The starting design was an antibody Fv modelled against an SRPBCC family protein from Corallococcus, with both of its chains resting on the target.

The starting sequences: VH: QVQLVQSGAEVKKPGASVKVSCKASGYNKFSNTIHWVRQAPGQGLEWMGYIDINQGITKYAQNFQDRVTMTRDTSISTAYMELSRLRSDDTAVYYCARYPDGHFLEEKSYWGQGTTVTVSS VL: DIVMSQSPSSLSASVGDRVTITCKSSQSLYSESVQLYYLAWYQQKPGKSPKLLIYWASNLQSGVPDRFSGSGSGTDFTLTISSLQPEDFATYYCQQLSVSRTFGQGTKLEIK

The target sequence: MAEAYASQLIQAPADVVWDRVGGFDSLPRWHPGVVSSERVTRPDSGLLRRLTTRDGEVYLEARLAYDSNARSYAYEMVEGPLPVRDYVAKLRVTPVTATGQTFVEWHATFRLAPGHEGEAAALSQWIREEFFARGLRGLAHTFLPPPPRVPAPELEWRR

In silico complex, binder last:
Amino acid sequence: MAEAYASQLIQAPADVVWDRVGGFDSLPRWHPGVVSSERVTRPDSGLLRRLTTRDGEVYLEARLAYDSNARSYAYEMVEGPLPVRDYVAKLRVTPVTATGQTFVEWHATFRLAPGHEGEAAALSQWIREEFFARGLRGLAHTFLPPPPRVPAPELEWRR
Amino acid sequence: QVQLVQSGAEVKKPGASVKVSCKASGYNKFSNTIHWVRQAPGQGLEWMGYIDINQGITKYAQNFQDRVTMTRDTSISTAYMELSRLRSDDTAVYYCARYPDGHFLEEKSYWGQGTTVTVSS
Amino acid sequence: DIVMSQSPSSLSASVGDRVTITCKSSQSLYSESVQLYYLAWYQQKPGKSPKLLIYWASNLQSGVPDRFSGSGSGTDFTLTISSLQPEDFATYYCQQLSVSRTFGQGTKLEIK
């Protein structure tokens, strides 16, 4: 059983952070690697999301659990480009009462597909770095003030 | 650590095709995109397109849409760029590259060593 | 595809000078969904592959000296070198990373 884990402190109250991330279709609004998330319904399935990444890869994921009081949800990967099986992940949003910040964590457990068993460490690192950590840093960035907009082209550079 | 090693220099006549390979040595096969960029002598960088090695998804720059084909062989972690109907102004160094999106502070961009393609009569 | 325009096309400067290079895109590089500008800056020396300096318009890549900085928004972006060093004489490119990955035409920075 392999795993990937990342966490991030966010400069916002937990309810505000949960409003941003708790919707199963929310990833395109905060994850810089995801350009779209489409709700998919199958006759014998619950809520699914079809994610399209910046580079055109597609992931189909089914929500397994949702708990707005605990500010968490879990999901499984149904289809995707990664050589995994039994992939289950959880995203959780926890207030840091001492500072008023929010602690967000993203964790997955999975097995490697047959013929890929020797790739566990590399795949765990890739998921942690390219998906979870990248996403959570992007999330943190969305709670910063928008960057200043440069005016029309004839304006001089200012500090 | 990703390293990108490209095939050797090519000399072609106008109207021919060229196919350049890019092998990801040390490649984490879960990294999903190889970009192709060319640079004519004394000129700037020109993005040609990308291919996602895992799913084979491609996107081509408009200027190359009708002449470029990008493919891959996942078993050897290799991407290919084929440019057809070559002209003398296709003479350039052709690079394969992996860009971090700039979000990943510890990850650098990775560029192949370049493949010189010379198109002359 | 998004067209990227750099200015100046070349620049002569001395060690210790402050230098600015500008880049304009044909449409906004701002992502409303993630509140980021998809713009990168690269340095390229003769015979070498490009080296990433700046991503998301203003974020310094690990290992790049802090005399380099990026700024701007919307369609207008600036790379600044606060005090030139001998190793900074090179060609600089902006690149948009929104939908396609097009480059500016480059700015050659030469020692005077």
């Amino acid at each position: 059983m392999a795993e990937a884990y990342a966490s991030q402190l966010i400069q916002a109250p937990a309810d505000v952070v949960w409003d941003r991330v708790g919707g199963f279709d929310s990833l395109p609004r905060w994850h810089p690697g995801v350009v779209s998330s489409e709700r998919v319904t199958r006759p014998d399935s619950g809520l699914l999301r079809r994610l399209t990444t910046r580079d055109g890869e597609v992931y189909l994921e089914a929500r397994l659990a949702y708990d707005s009081n605990a500010r968490s949800y879990a999901y499984e990967m149904v289809e995707g480009p990664l050589p995994v099986r039994d992939y289950v992940a959880k995203l959780r949003v926890t207030p840091v009462t001492a500072t008023g910040q929010t602690f967000v964590e993203w964790h997955a457990t999975f097995r490697l597909a047959p013929g890929h068993e020797g790739e566990a460490a590399a795949l765990s690192q890739w998921i942690r770095e390219e998906f979870f950590a990248r996403g959570l840093r992007g999330l943190a960035h969305t709670f910063l003030p928008p960057p200043p907009r440069v005016p029309a082209p004839e304006l001089e550079w200012r500090r | 650590q990703v390293q990108l090693v490209q095939s050797g220099a090519e000399v072609k006549k106008p109207g021919a095709s060229v196919k350049v390979s890019c092998k990801a040595s040390g490649y984490n096969k879960f990294s999903n995109t190889i970009h192709w960029v060319r640079q004519a002598p004394g000129q700037g960088l020109e993005w040609m397109g990308y291919i996602d090695i895992n799913q084979g998804i491609t996107k081509y720059a408009q200027n190359f849409q009708d002449r470029v084909t990008m493919t891959r062989d996942t078993s050897i972690s290799t991407a290919y760029m084929e440019l057809s109907r070559l002209r003398s102004d296709d003479t350039a160094v052709y690079y394969c590259a992996r860009y971090p999106d700039g979000h990943f502070l510890e990850e650098k961009s990775y560029w192949g060593q370049g493949t010189t393609v010379t198109v002359s009569s | 595809d998004i067209v990227m325009s750099q200015s100046p096309s070349s620049l002569s400067a001395s060690v210790g000078d402050r230098v600015t290079i500008t880049c304009k895109s044909s449409q906004s590089l701002y992502s409303e969904s993630v509140q980021l500008y998809y713009l990168a800056w690269y340095q390229q020396k003769p015979g070498k592959s490009p080296k990433l300096l700046i991503y998301w318009a203003s974020n310094l890549q690990s290992g790049v000296p802090d005399r380099f900085s990026g700024s701007g928004s919307g369609t207008d972006f600036t790379l600044t070198i606060s005090s030139l060093q001998p190793e900074d004489f090179a060609t600089y490119y902006c690149q948009q990373l929104s939908v396609s990955r097009t480059f500016g035409q480059g700015t050659k920075l030469e020692i005077k």

Residues were numbered sequentially along each chain, not by an antibody scheme. Heavy-chain Phe30 lay against a hydrophobic patch that included target Pro83, Leu123 and Trp126, while the first two heavy-chain loops met an acidic turn at target Asp55 and Glu57. The first light-chain loop ran along target Pro28 to Pro32. All structures and outcomes here were computed rather than measured, so they are plausible but unconfirmed.

The first trial was heavy-chain I57Y, at an isoleucine that rested on target Gly56. Predicted binding was reduced. The variant could not be placed reliably on the target, so the idea that the larger ring crowded the turn remained a guess.

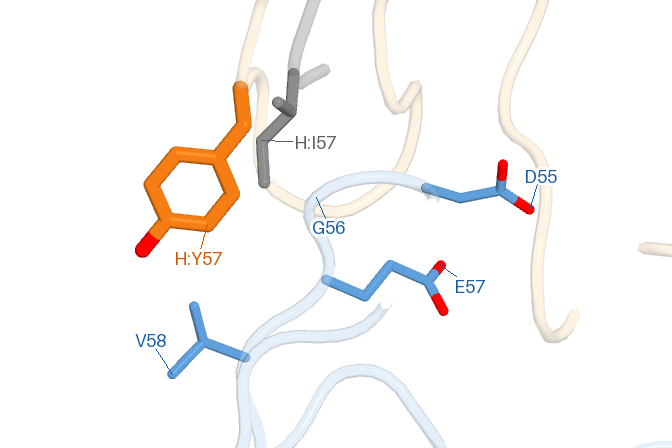
Heavy-chain I57Y near target Asp55 to Val58, with the old side chain in gray, the new one in orange and target residues in blue. The close-ups each come from a single predicted structure, whose polar contacts are dashed; the description keeps to bonds found in a majority of the models.

Trial two made light-chain Q35R, where the glutamine only grazed target His141, Thr142, Leu144 and Pro147. The replacement was predicted to be harmful. No dependable pose emerged to show whether arginine's length or its charge was responsible.

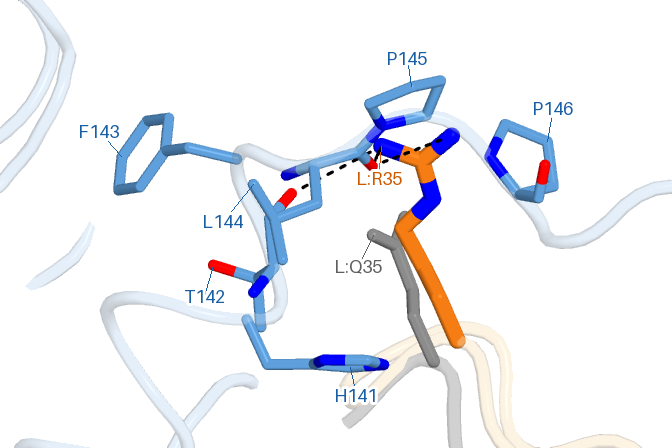
Light-chain Q35R beside target His141 to Pro146.

Trial three combined light-chain Y30K+S33R. The tyrosine had no stable contact, while the serine hydrogen-bonded to the backbone of target Pro28 and touched Arg29. Predicted affinity fell. The complex was too uncertain to interpret, and the starting design remained the current lead.

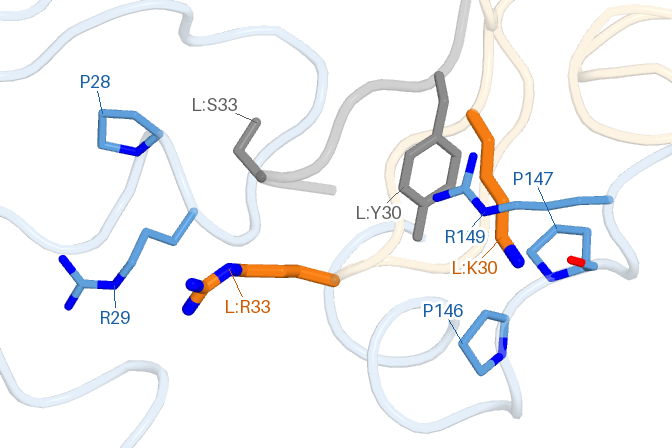
Light-chain Y30K+S33R laid onto the earlier pose, with target Pro28, Arg29, Pro147 and Arg149.

Trial four changed that same serine alone, as light-chain S33A. Predicted binding was greatly improved, and this became the current lead. The binder shifted, and the alanine made a backbone-to-backbone hydrogen bond with target Arg29 while nestling against Trp30 and His31. Elsewhere, heavy-chain Ser31 reached target Trp126, and target Arg54 gained a salt bridge with heavy-chain Asp101 and contact with light-chain Val99. A small nonpolar side chain probably let the loop settle closer, reseating the whole Fv.

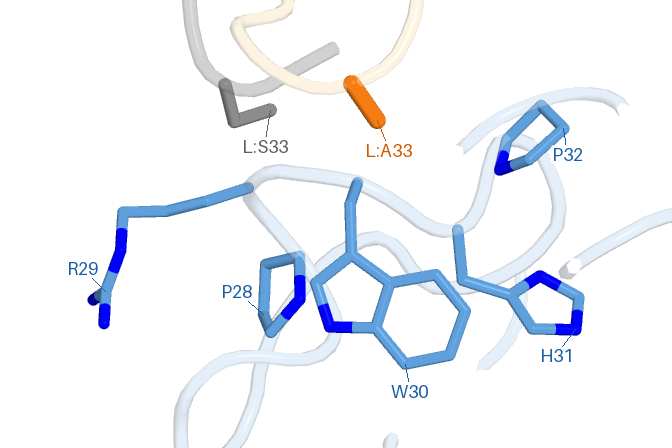
Light-chain S33A against target Pro28 to Pro32.

Trial five joined heavy-chain T33S + light-chain L97P+R101P. The threonine touched and hydrogen-bonded to target Asp55, the leucine's backbone bonded to target Arg54, and the arginine sat near that same positive charge. The variant was predicted to bind much more weakly. In a shifted pose, the serine kept part of the hold on Asp55, neither proline made steady contact, and Arg54 lost its salt bridges to heavy-chain Asp101 and Glu107. Proline restricts the backbone and may have distorted the light-chain loop, though no replacement was tested separately.

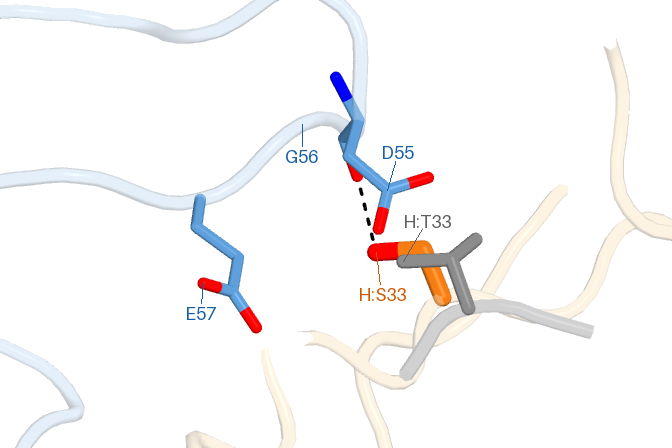
Heavy-chain T33S beside target Asp55, Gly56 and Glu57.

Trial six paired heavy-chain T33R + light-chain E32Q, changing the threonine on target Asp55 and a glutamate lying against target Arg29. Predicted affinity fell sharply, and no trustworthy pose was found. Arginine might have been too long to fit against the acidic turn, or the glutamate's charge might have mattered.

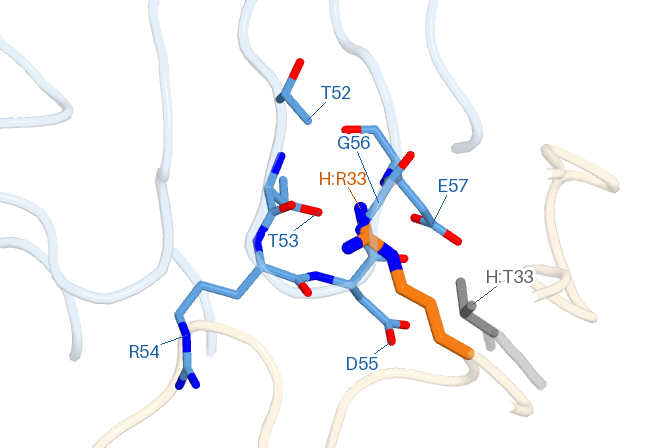
Heavy-chain T33R laid onto the earlier pose, with target Thr52 to Glu57.

Trial seven was heavy-chain F104E + light-chain A33Q. The phenylalanine lay on a target helix at Arg137, Gly138 and His141, and the alanine on target Trp30 and His31. The pair was predicted to be very harmful. The glutamate found no steady partner. The glutamine bonded to target Pro28, Arg29 and His141, but the binder moved, and the first heavy-chain loop lost contacts with target Glu119 and Trp126. New hydrogen bonds apparently did not repay the lost packing.

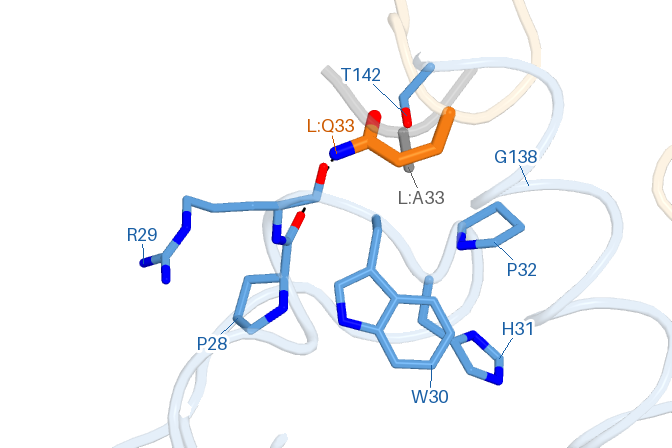
Light-chain A33Q with target Pro28 to Pro32, Gly138 and Thr142.

Trial eight made heavy-chain T33V alone, exchanging hydroxyl for methyl in the threonine on target Asp55. Predicted binding was greatly reduced. Valine touched target Asp55 and Glu57 but made no hydrogen bonds to them, and heavy-chain Asn54 lost its bond to Glu57. Because valine and threonine are nearly the same shape, this suggested that the position needed the hydroxyl.

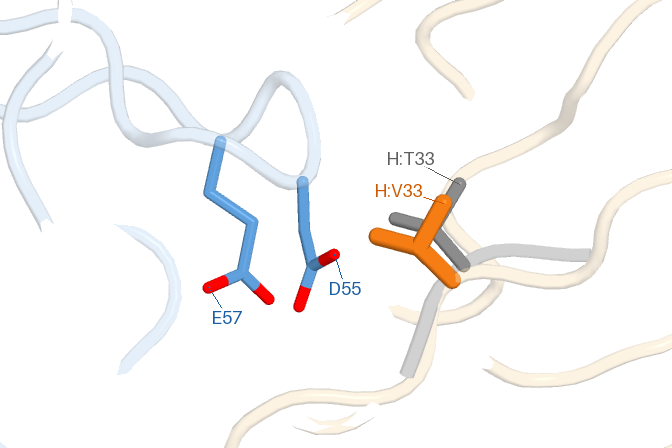
Heavy-chain T33V with target Asp55 and Glu57.

Trial nine was heavy-chain H103K, at a histidine with no consistent target contact. Predicted affinity rose, making this the current lead. The lysine only brushed target Arg134, and heavy-chain Asp101 lost its salt bridges to target Arg54 and Arg134, so the contacts did not explain the gain.

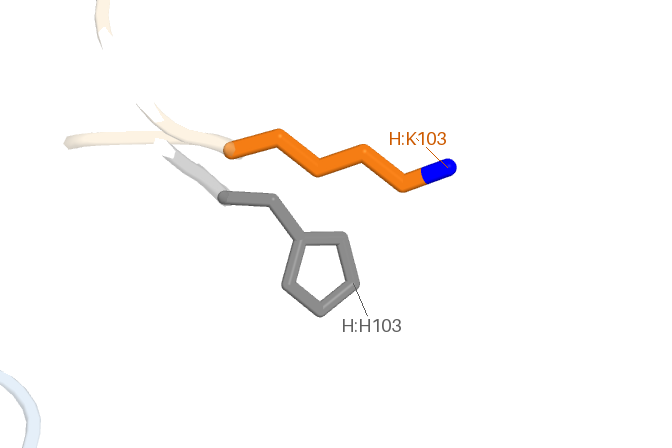
Heavy-chain H103K, with no target residue near enough to draw.

Trial ten combined heavy-chain Y50R+D52N. The tyrosine rested on target Gly56, and the aspartate lay against the like-charged target Glu57. The variant was predicted to bind far more weakly. The arginine bonded to the backbone of target Asp55 and the asparagine to Glu57, but the pose changed and heavy-chain Thr33 lost its grip on Asp55. That loss plausibly outweighed any relief of charge repulsion.

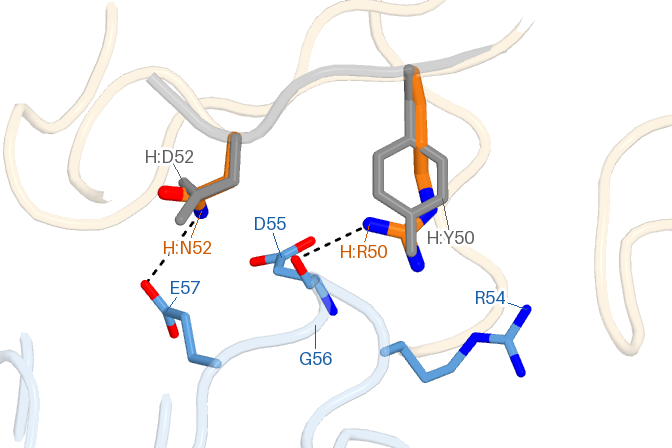
Heavy-chain Y50R+D52N near target Arg54 to Glu57, with the old binder laid onto the new pose.

Trial eleven made heavy-chain S31Y, at a serine that hydrogen-bonded to target Asp55. It was predicted to be strongly harmful. The tyrosine reached target Trp126, Glu129 and Glu130, bonding to Glu129, while the binder shifted and gave up hydrogen bonds to target Asp55 and Glu57. The large ring seemed to gain its contacts at the expense of the acidic turn.

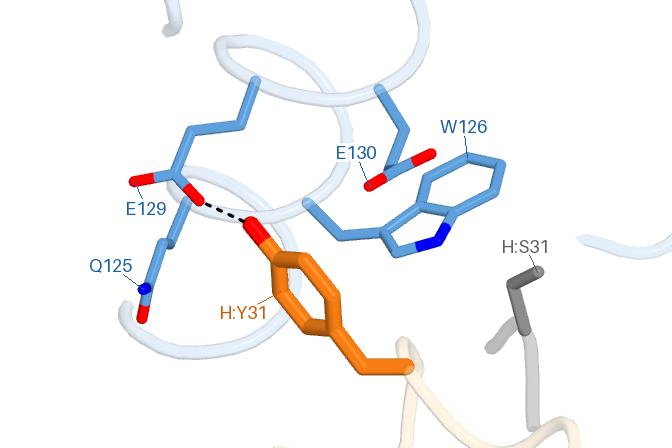
Heavy-chain S31Y near target Trp126, Glu129 and Glu130, with the old binder laid onto the new pose.

Trial twelve was light-chain E32V+W56R+L60M. The glutamate touched target Arg29, the tryptophan lay against target Arg54, and the leucine skimmed target Arg159. Predicted affinity fell steeply. None of the new residues held a contact, the pose moved, and heavy-chain Leu105 left target His141. Acids and aromatic rings both suit arginine, so removing these partners was a likely cause, though their shares could not be separated.

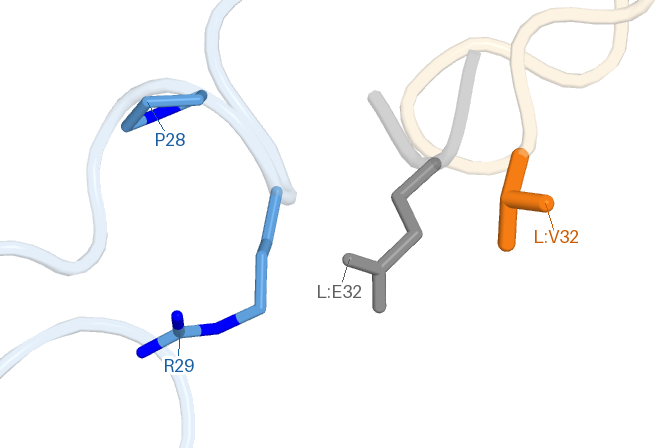
Light-chain E32V beside target Pro28 and Arg29.

Trial thirteen paired heavy-chain D101S + light-chain V34A. The aspartate had rested on target Arg134 and the valine on target Pro32. Predicted binding was improved, and both replacements entered the current lead. The serine scarcely reached Arg134, the alanine's backbone bonded to target His141, and heavy-chain Leu105 now touched Pro32, although the backbone of heavy-chain Thr33 lost its bond to target Asp55. The smaller side chains may together have given the loops room to repack.

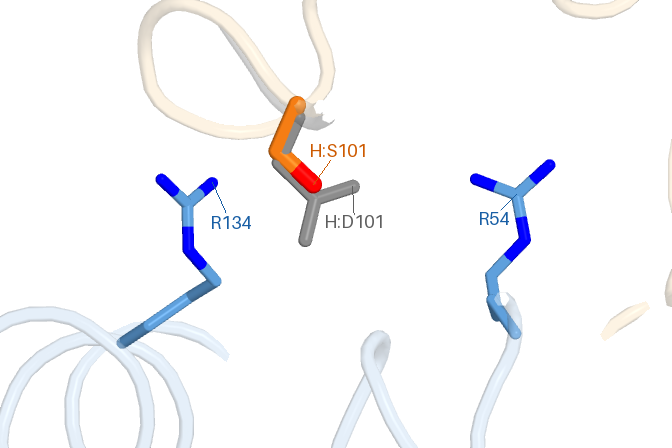
Heavy-chain D101S with target Arg54 and Arg134.

Trial fourteen joined heavy-chain D52S + light-chain Y38S+V99P. The aspartate still faced target Glu57, the tyrosine touched target Arg54, and the valine touched target Val35. The variant was predicted to bind more tightly and became the current lead. Heavy-chain Ser52 hydrogen-bonded to Glu57, light-chain Ser38 made no lasting contact, and light-chain Pro99 covered target Val35, Arg54 and Gly56. Heavy-chain Thr33 also regained its backbone bond to target Asp55. Less repulsion and broader packing may both have contributed, but neither was isolated, and removing the same charge had not been enough in trial ten.

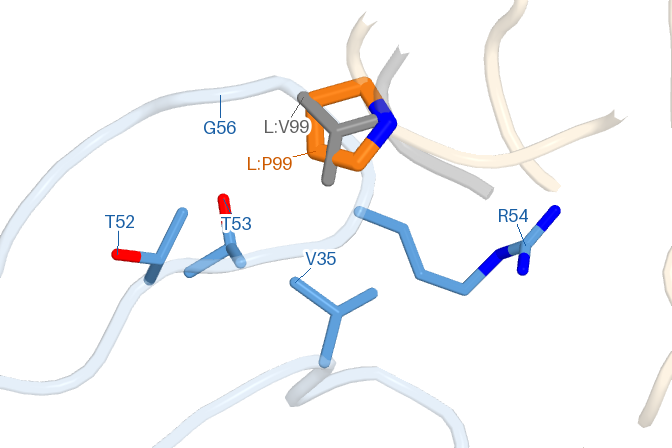
Light-chain V99P with target Val35, Thr52 to Arg54, and Gly56.

That design was the best overall, and was predicted to bind far more tightly than the start, with a confidently modelled interface. It carried heavy-chain D52S+D101S+H103K and light-chain S33A+V34A+Y38S+V99P.

The final sequences: VH: QVQLVQSGAEVKKPGASVKVSCKASGYNKFSNTIHWVRQAPGQGLEWMGYISINQGITKYAQNFQDRVTMTRDTSISTAYMELSRLRSDDTAVYYCARYPSGKFLEEKSYWGQGTTVTVSS VL: DIVMSQSPSSLSASVGDRVTITCKSSQSLYSEAAQLYSLAWYQQKPGKSPKLLIYWASNLQSGVPDRFSGSGSGTDFTLTISSLQPEDFATYYCQQLSPSRTFGQGTKLEIK

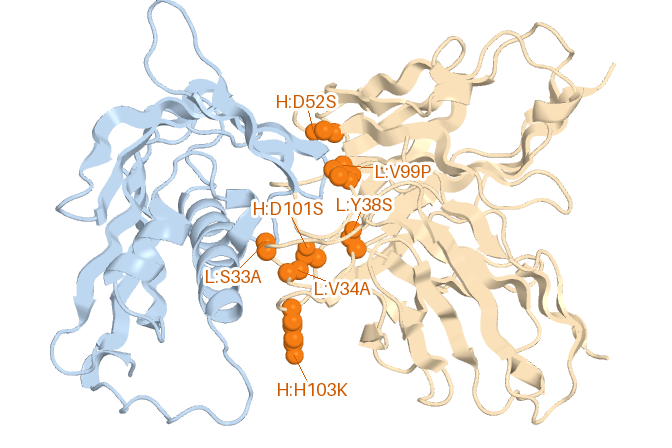
The whole final complex, with the target in pale blue, the binder in pale orange and side chains that differ from the start as orange spheres.

So what did this target want from a binder? At target Asp55 and Glu57, the predictions favored small hydroxyl side chains: heavy-chain Ser31, Thr33 and Ser52, with the clearest evidence for the first two. Against target Arg29 to His31, they favored a small nonpolar residue, light-chain Ala33. Aromatic packing came from heavy-chain Phe30 on the patch around target Trp126 and heavy-chain Phe104 on the helix near target Gly138, though neither was tested alone. Target Arg54 was met by heavy-chain Glu107 and by light-chain Trp56, Pro99 and the Leu97 backbone, while target Arg29 kept an acidic neighbor in light-chain Glu32.

The predictions went against bulky replacements around the acidic turn, against losing the hydroxyl of heavy-chain Thr33, and against combinations that put charged residues in place of heavy-chain Phe104 or light-chain Trp56. On the whole, they favored compact side chains that preserved the existing hydrogen bonds and packing over larger ones that made new contacts while displacing the rest of the binder.